User: Which surface does this minibinder cover on its target, a Nudix hydrolase domain-containing protein from Bacilli?

Target: MFEKFDLLKHFGVYGVAIDNEKLLVIEKNSGPYQNRYDLPGGSQEVGESMVDTLEREVLEETGFTVLASTNNRLYSAWIYENDRRVVGHHIFNLFDVKLNSVAKKLPQIVADGKNDSDRAVWKSIKNLSVENSSPLVLKVIAEINNYPHVDKAEIYRDWKVNYGSKNYPKPLV

Starting binder: MSREIEELIDDLLERARRKLEKALDNGELDEEAIDEILREARREFEDIAGHDSGFFDEWWYVRDVIFFMIEELLERARR

A model of the two together, with the target as the first chain:
Amino acid sequence: MFEKFDLLKHFGVYGVAIDNEKLLVIEKNSGPYQNRYDLPGGSQEVGESMVDTLEREVLEETGFTVLASTNNRLYSAWIYENDRRVVGHHIFNLFDVKLNSVAKKLPQIVADGKNDSDRAVWKSIKNLSVENSSPLVLKVIAEINNYPHVDKAEIYRDWKVNYGSKNYPKPLV
Amino acid sequence: MSREIEELIDDLLERARRKLEKALDNGELDEEAIDEILREARREFEDIAGHDSGFFDEWWYVRDVIFFMIEELLERARR
């Protein structure tokens, strides 16, 4: 029996930090949201609570320390890339976070030539859209704008991965 | 992601390329063959990554590369 779509499930924990109408986001360099803004966060490691994951991922990706987290909520999205016959079911746990406002003293030595904290940026919310943002960021925008039915799972029926200037996926490294 | 895992993924992709090339050379590169190659790649990937959902982006990448390989191979064959 041949399958038409490959289903991928993903669960992650993400931080929402808003300051002066800007959202703290990261630039994705791989996966279905590559070359889009996404929220800082990711998957749990073995033994982590949700807050453990949140604190670790936010620190790794942004250089900021999470001082407090509140407003735990859970959403999901379905992301269909039809040309590749793959669908992602992304389940994401969001927390509002309070950050250390003086967080620039983190370890700077990254042996792989990649520095995750350099990917973080404060982005004006009015400049975030489906063209440059992940479903997670779009959900935060929906929360901020008080759209009806924010709790409803979004279905992206023809998701187009942004491969940048080249017409194939970027290397993982 | 460790350099060891990246090498294992590269080896996986090289194996997938060889399977695609053989199927194409035999005139057997159809949807059924592609599905089988993808299923094999999925099993190999799970051996590398385990069952941890934290490799979502990596599997998406592997699939994308395999589909680009298919497009490239079919384009070359038309010449």

Expert: It covers strands bearing target residues D6, L8, H10 and V86 to G88, loops around P32 and R84, and the C-terminal tail. Binder helix 3 makes most of the contacts, with salt bridges added by helix 2. All structures and outcomes here are computed rather than measured.

User: Real talk, is R42V/W60I bad news for binding?

Expert: Binder R42, in helix 2, pairs with target D6. W60, in helix 3, nestles against target L8, G31, P32 and V86 to G88 and hydrogen-bonds to E81. Yes, predicted binding suffers badly. The mutant has no reliable placement, plausibly because these smaller aliphatic side chains lose both polar bonds and the broad indole surface.

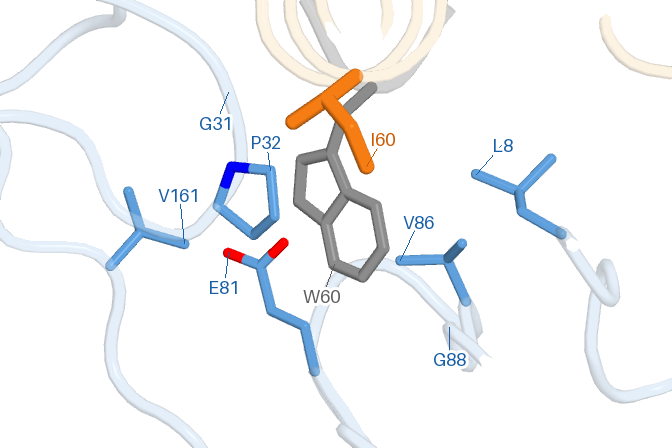
W60I laid onto the earlier pose, with the old side chain gray, the new one orange and target residues, including L8, P32 and E81, blue. Here and below, any dashes link polar atoms that lie close in one sampled model; the discussion ignores those that don't recur across predictions.

User: Tell me whether S53G/F67W affects how the binder binds the target.

Expert: The backbone of binder loop residue S53 hydrogen-bonds to target H10, and F67, in helix 3, rests against target R84. It seems to: predicted binding improves, and both substitutions carry forward. G53 makes no lasting contact, while W67 stays against R84. The larger ring may cover arginine better, or glycine may relax the loop.

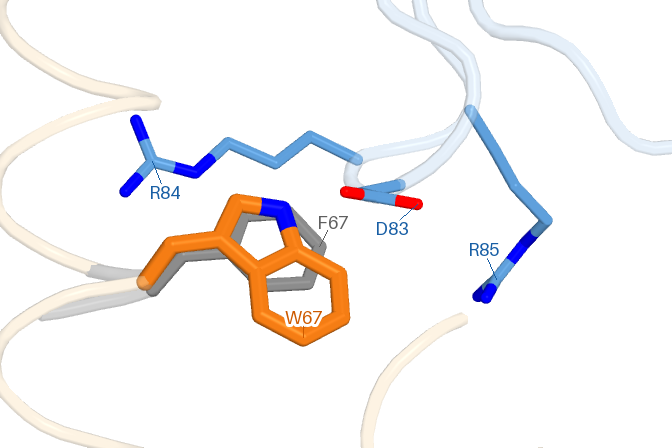
F67W beside target D83, R84 and R85.

User: Predict the outcome of D57S/F68K on complex formation.

Expert: In helix 3, binder D57 forms a salt bridge with target K28 and touches S30 and G31, while F68 lies against target Y163, Y168 and P169. Complex formation is predicted to be disfavoured relative to the best design so far. S57 holds no steady contact, and K68 sits near target R84, probably adding repulsion to the lost salt bridge.

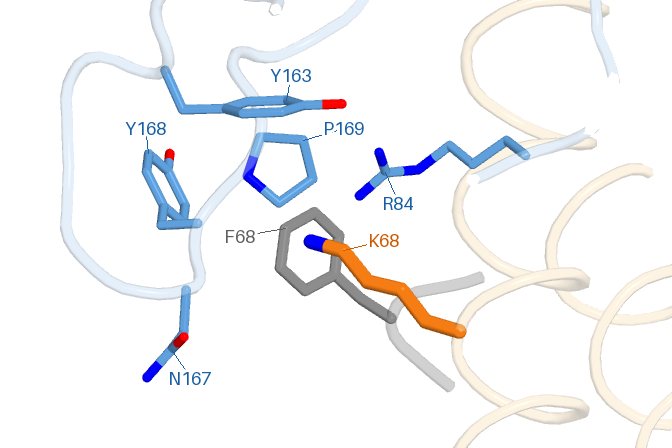
F68K near target R84, Y163 and Y168.

User: True or false: with Y61H/R63K, the binder no longer binds as well as the best design so far.

Expert: Both are in helix 3. Binder Y61 lies along target P169 to L172, and R63 touches target V86, pairs with D6 and hydrogen-bonds to the R84 backbone. True, it is predicted to bind less well. H61 loses the tail, and K63 keeps only V86. Lysine preserves the charge but apparently cannot reproduce arginine's bonding geometry.

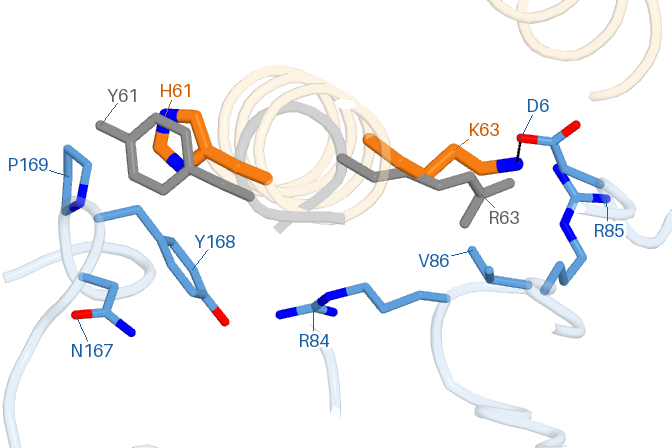
R63K and Y61H with target D6, V86 and P169.

User: What consequence does D57K/Y61R have for binding?

Expert: Binder D57 pairs with target K28, and Y61 contacts the target's tail. Predicted binding becomes much weaker, with no dependable pose. Replacing an acid with a base beside K28 likely turns attraction into repulsion, which the added arginine could worsen.

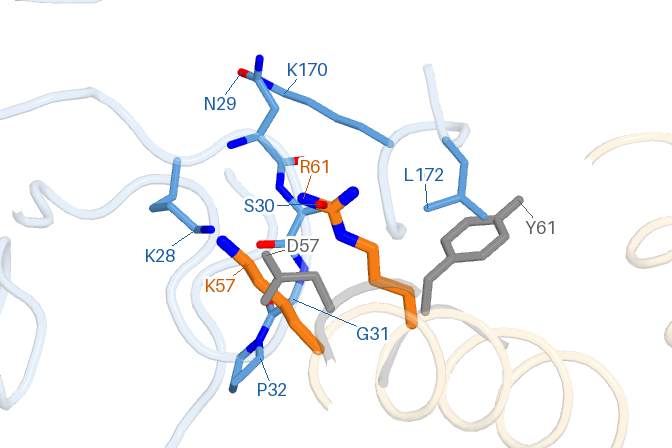
Y61R and D57K laid onto the earlier pose, near target K28, S30 and K170.

User: Where does W60Y/D64V land relative to the best design so far?

Expert: Binder W60 sits among target L8, P32 and V86. D64, a helical turn along, bonds to target R84 and Y163 but lies near the acidic E81. The mutant is predicted to land far below, and its placement is uncertain. Tyrosine may fill the tryptophan site poorly, and valine cannot make aspartate's polar bonds.

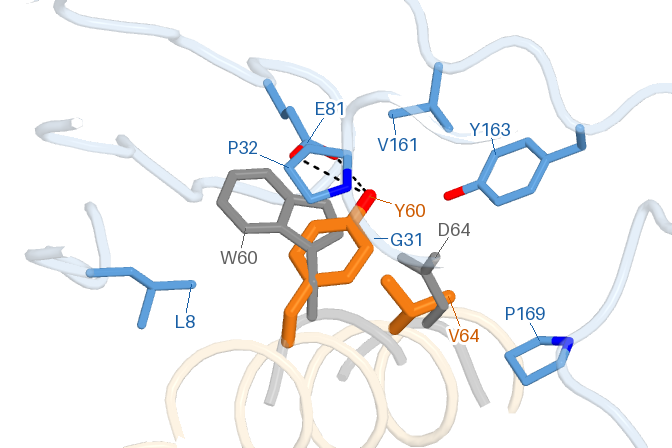
W60Y and D64V among target L8, P32, E81 and Y163.

User: Real talk, is F56Y/E71R bad news?

Expert: Early in helix 3, binder F56 fits against target L8, H10, P32 and G88; farther along, E71 pairs with target R84. Yes, predicted binding suffers severely. No trustworthy pose emerges. An arginine facing R84 could repel it, though the added hydroxyl may also cost something.

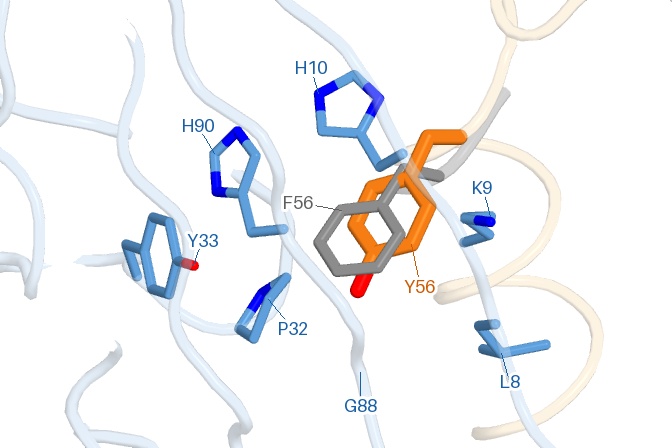
F56Y with target L8, H10 and P32.

User: Tell me whether F56Y/F68M affects binding.

Expert: Binder F56 occupies that same patch, and F68 meets target Y163, Y168 and P169. It seems to: modelled binding weakens. Y56 keeps phenylalanine's partners, and M68 trades target Y163 for N167, so the contacts explain little. With F56Y common to this mutant and the previous one, E71R looks more damaging than F68M.

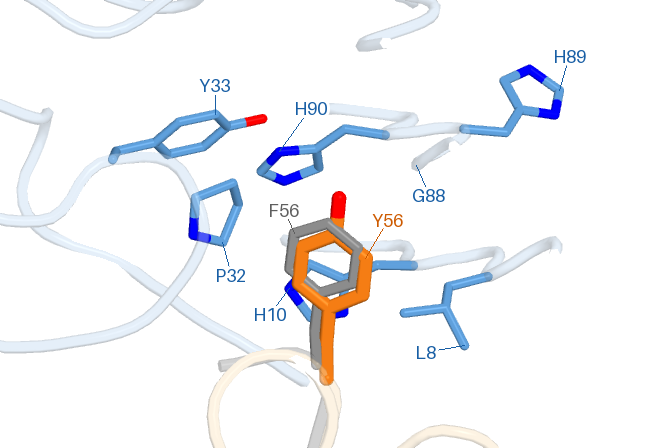
F56Y with target P32, G88 and H90.

User: Predict how D35E/D57Y changes complex formation.

Expert: Binder D35, in helix 2, forms a salt bridge with target R85, as D57 does with target K28. Complex formation is predicted to be strongly disfavoured, without a credible pose. Since D35E keeps its charge, the bulky, neutral Y57 is the likelier cause, though it is not tested alone.

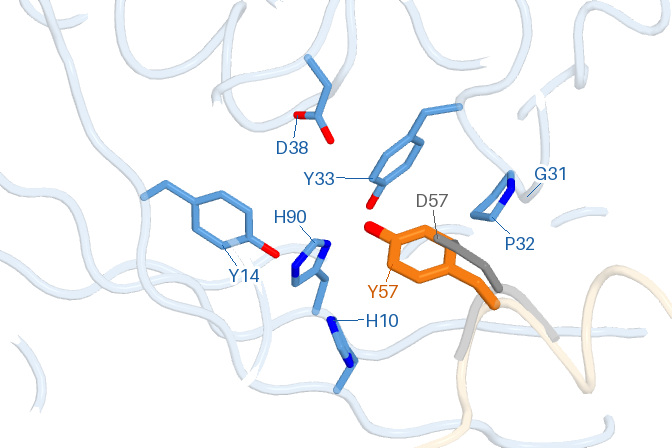
D57Y near target G31, P32 and Y33.

User: True or false: F56P/E58Q binds less well than the best design so far.

Expert: Binder F56 covers the patch around target L8 and P32, and nearby E58 touches target L172. True, it is expected to bind far less well. The binder cannot be placed reliably. Proline removes the aromatic ring and a backbone hydrogen-bond donor, which may empty the patch and distort the start of helix 3.

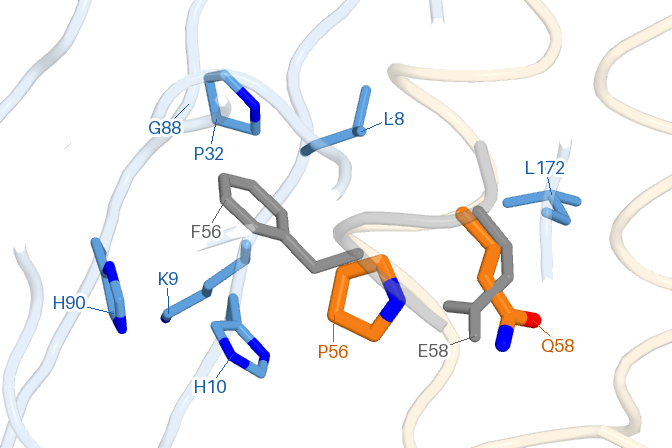
F56P and E58Q laid onto the earlier pose, with target L8, P32 and L172.

User: What consequence does R63Q/F68A have?

Expert: Binder R63 bonds to target D6 and the R84 backbone, and F68 leans on target Y163, Y168 and P169. Essentially none; predicted binding is about unchanged, and the mutant is not kept. Q63 retains target V86 and hydrogen-bonds to the V87 backbone, while A68 only grazes the target. The pose shifts, bringing binder F45 and E46 onto target L8 and G53 into a backbone bond with target F11, which may offset the losses.

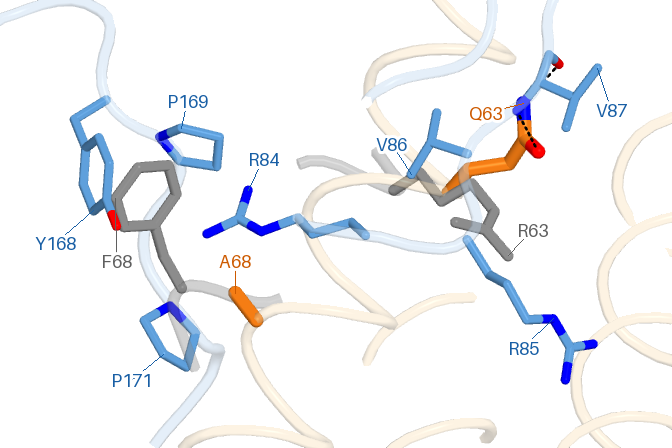
R63Q and F68A with target R84, V86, V87 and P171.

User: Where does G54H/D57N land?

Expert: Binder G54, at the start of helix 3, brushes target S43, and D57 pairs with target K28. It is predicted to land below the best design so far. H54 rests on target S43 and hydrogen-bonds to the Q44 backbone, but N57 keeps only G31. Asparagine is about aspartate's size, suggesting that the lost charge outweighs histidine's gains.

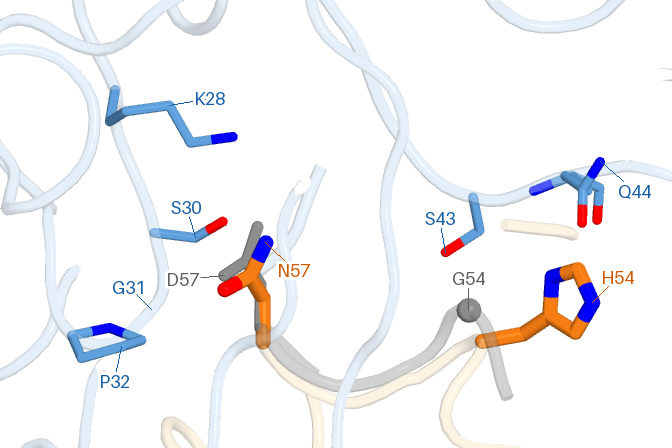
D57N and G54H with target K28, G31, S43 and Q44.

User: Real talk, is E6F/E31R bad news?

Expert: Binder E6, in helix 1, skims target L172 and V173, and E31, in helix 2, skims target K4 and R85. Yes, predicted binding suffers greatly, leaving no clear pose. Such faint contacts hardly explain it, although R31 might be repelled by those basic target residues.

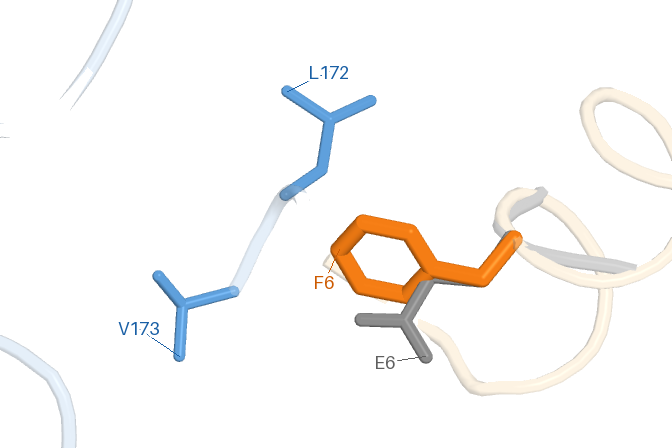
E6F laid onto the earlier pose, beside target L172 and V173.

User: Tell me whether I9A/F68L affects binding.

Expert: Binder I9, in helix 1, touches target L172, and F68 contacts target Y163, Y168 and P169. It seems to: computed binding weakens. Binder A9 and E58 both lose L172, and L68 exchanges target Y163 for N167. Reduced hydrophobic contact with the tail is a possible reason.

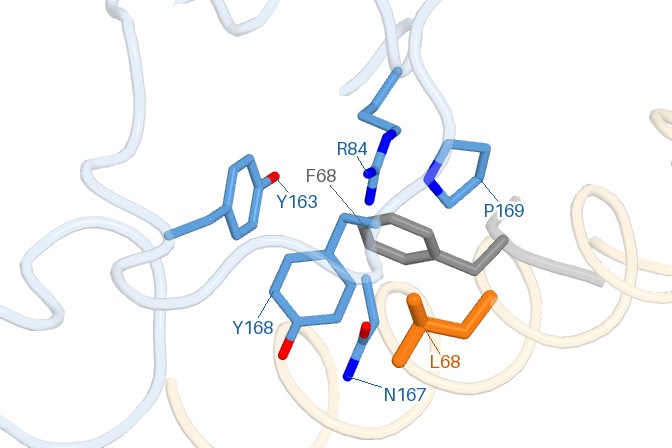
F68L near target Y163, N167, Y168 and P169.

User: Predict the outcome of E6R/Y61D on complex formation.

Expert: Binder E6 lightly meets the tip of the target's tail, and Y61 runs along target P169 to L172. Complex formation is predicted to be favoured, and both substitutions join S53G/F67W. R6 has no stable contact, while D61 touches target S30 and hydrogen-bonds to Q34 and the G31 backbone. These polar bonds may be worth more than the tail contacts, though R6 could contribute indirectly.

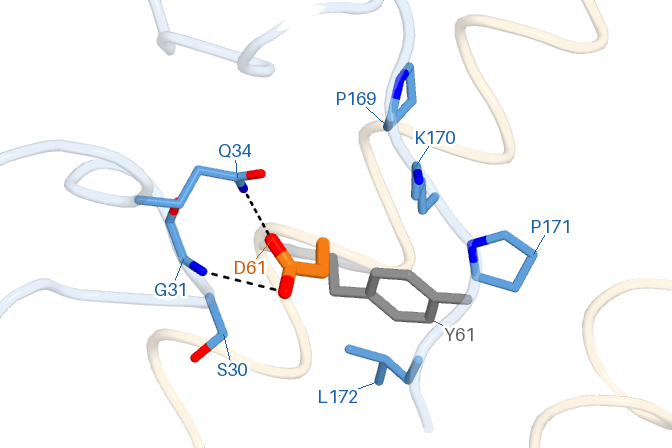
Y61D with target S30, G31, Q34 and P169 to L172.

User: True or false: with D64S/F68D, the binder no longer binds as well as the best design so far.

Expert: Binder D64 bonds to target R84 and Y163 while lying close to E81, and F68 touches target Y168 and P169. False; it is predicted to bind far better, and both substitutions are kept. In a shifted pose, S64 touches Y163 and makes a backbone hydrogen bond to R84, while D68 takes over the salt bridge. Moving the acid one helical turn plausibly relieves repulsion from E81 while still satisfying R84.

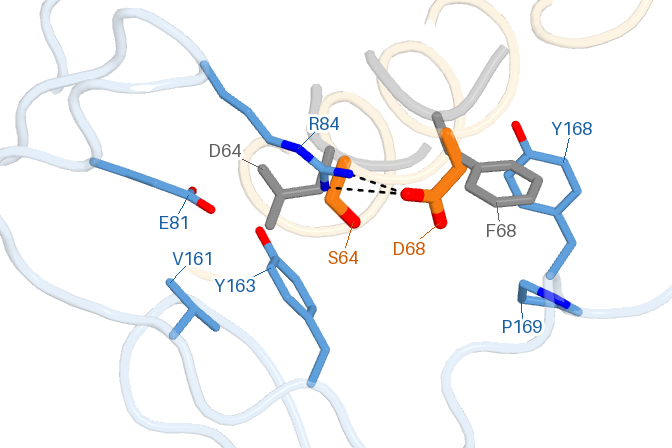
D64S and F68D with target E81, R84 and Y163.

User: What consequence does R63D/E71D have?

Expert: Binder R63 pairs with target D6 and hydrogen-bonds to the backbone of R84 and R85, while E71 pairs with target R84. Predicted binding becomes much weaker. The pose moves, D63 pairs with R84 instead of D6, and D71 loses contact, perhaps being too short. Binder R39 and R42 end up near target R85 and R84, probably adding repulsion.

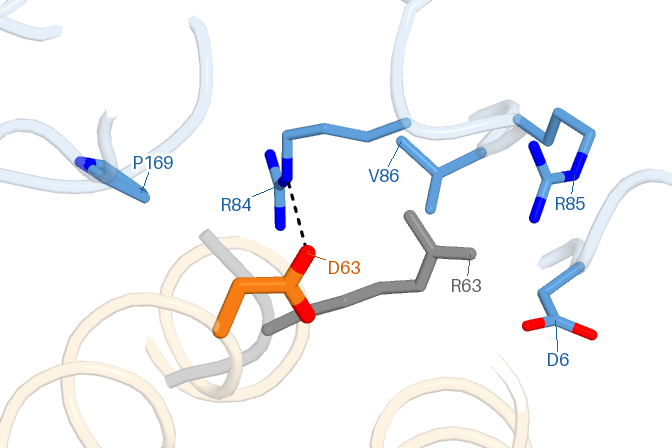
R63D with target D6, R84, R85 and V86.

User: Where does D57E/D61Q land?

Expert: Binder D57 pairs with target K28 and touches S30 and G31, while D61 engages target S30, G31 and Q34. The prediction puts it below the best design so far. The pose shifts, but Q61 keeps the same partners. E57 retains K28, loses S30 and G31 and approaches target D38, so its extra length may bring like charges together.

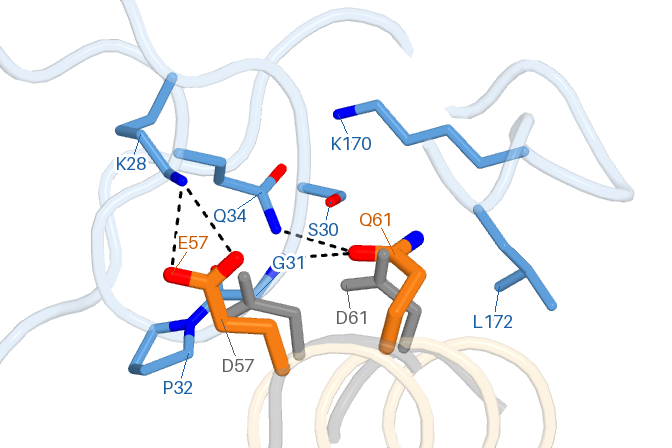
D61Q and D57E with target K28, S30, G31 and Q34.

User: Which design is best overall?

Expert: The one carrying E6R/S53G/Y61D/D64S/F67W/F68D, which has a confidently modelled interface and is predicted to bind far better than the start.

Final binder: MSREIRELIDDLLERARRKLEKALDNGELDEEAIDEILREARREFEDIAGHDGGFFDEWWDVRSVIWDMIEELLERARR

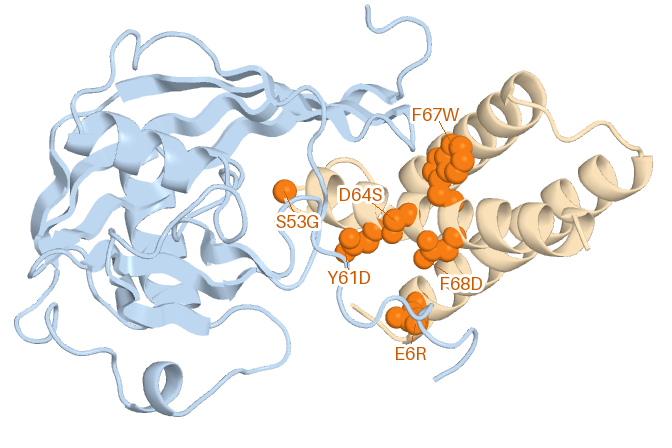
The whole final complex, with the target pale blue, the binder pale orange and side chains that differ from the start as orange spheres.

User: What does this target want from a binder?

Expert: The predictions favour an aromatic centre on helix 3, with binder F55, F56, W59 and W60 around target L8, and F56 and W60 also covering P32 and G88. Beside it, they favour a short acid at binder position 57 for target K28, a hydrogen-bonding side chain at 61 for target G31 and Q34, and arginines at 42 and 63 for target D6. Target R84 is best served by binder W67, D68 and E71, with a small neutral residue at 64, while binder D35 pairs with target R85.

Substitutions come in pairs, so individual roles remain inferences, and a shifted pose can compensate, as R63Q/F68A suggests. Still, the predictions argue against shrinking W60, putting proline at 56, neutralising or lengthening D57, placing an acid at 63 or close to target E81, and pointing positive charges at target K28, R84 or R85.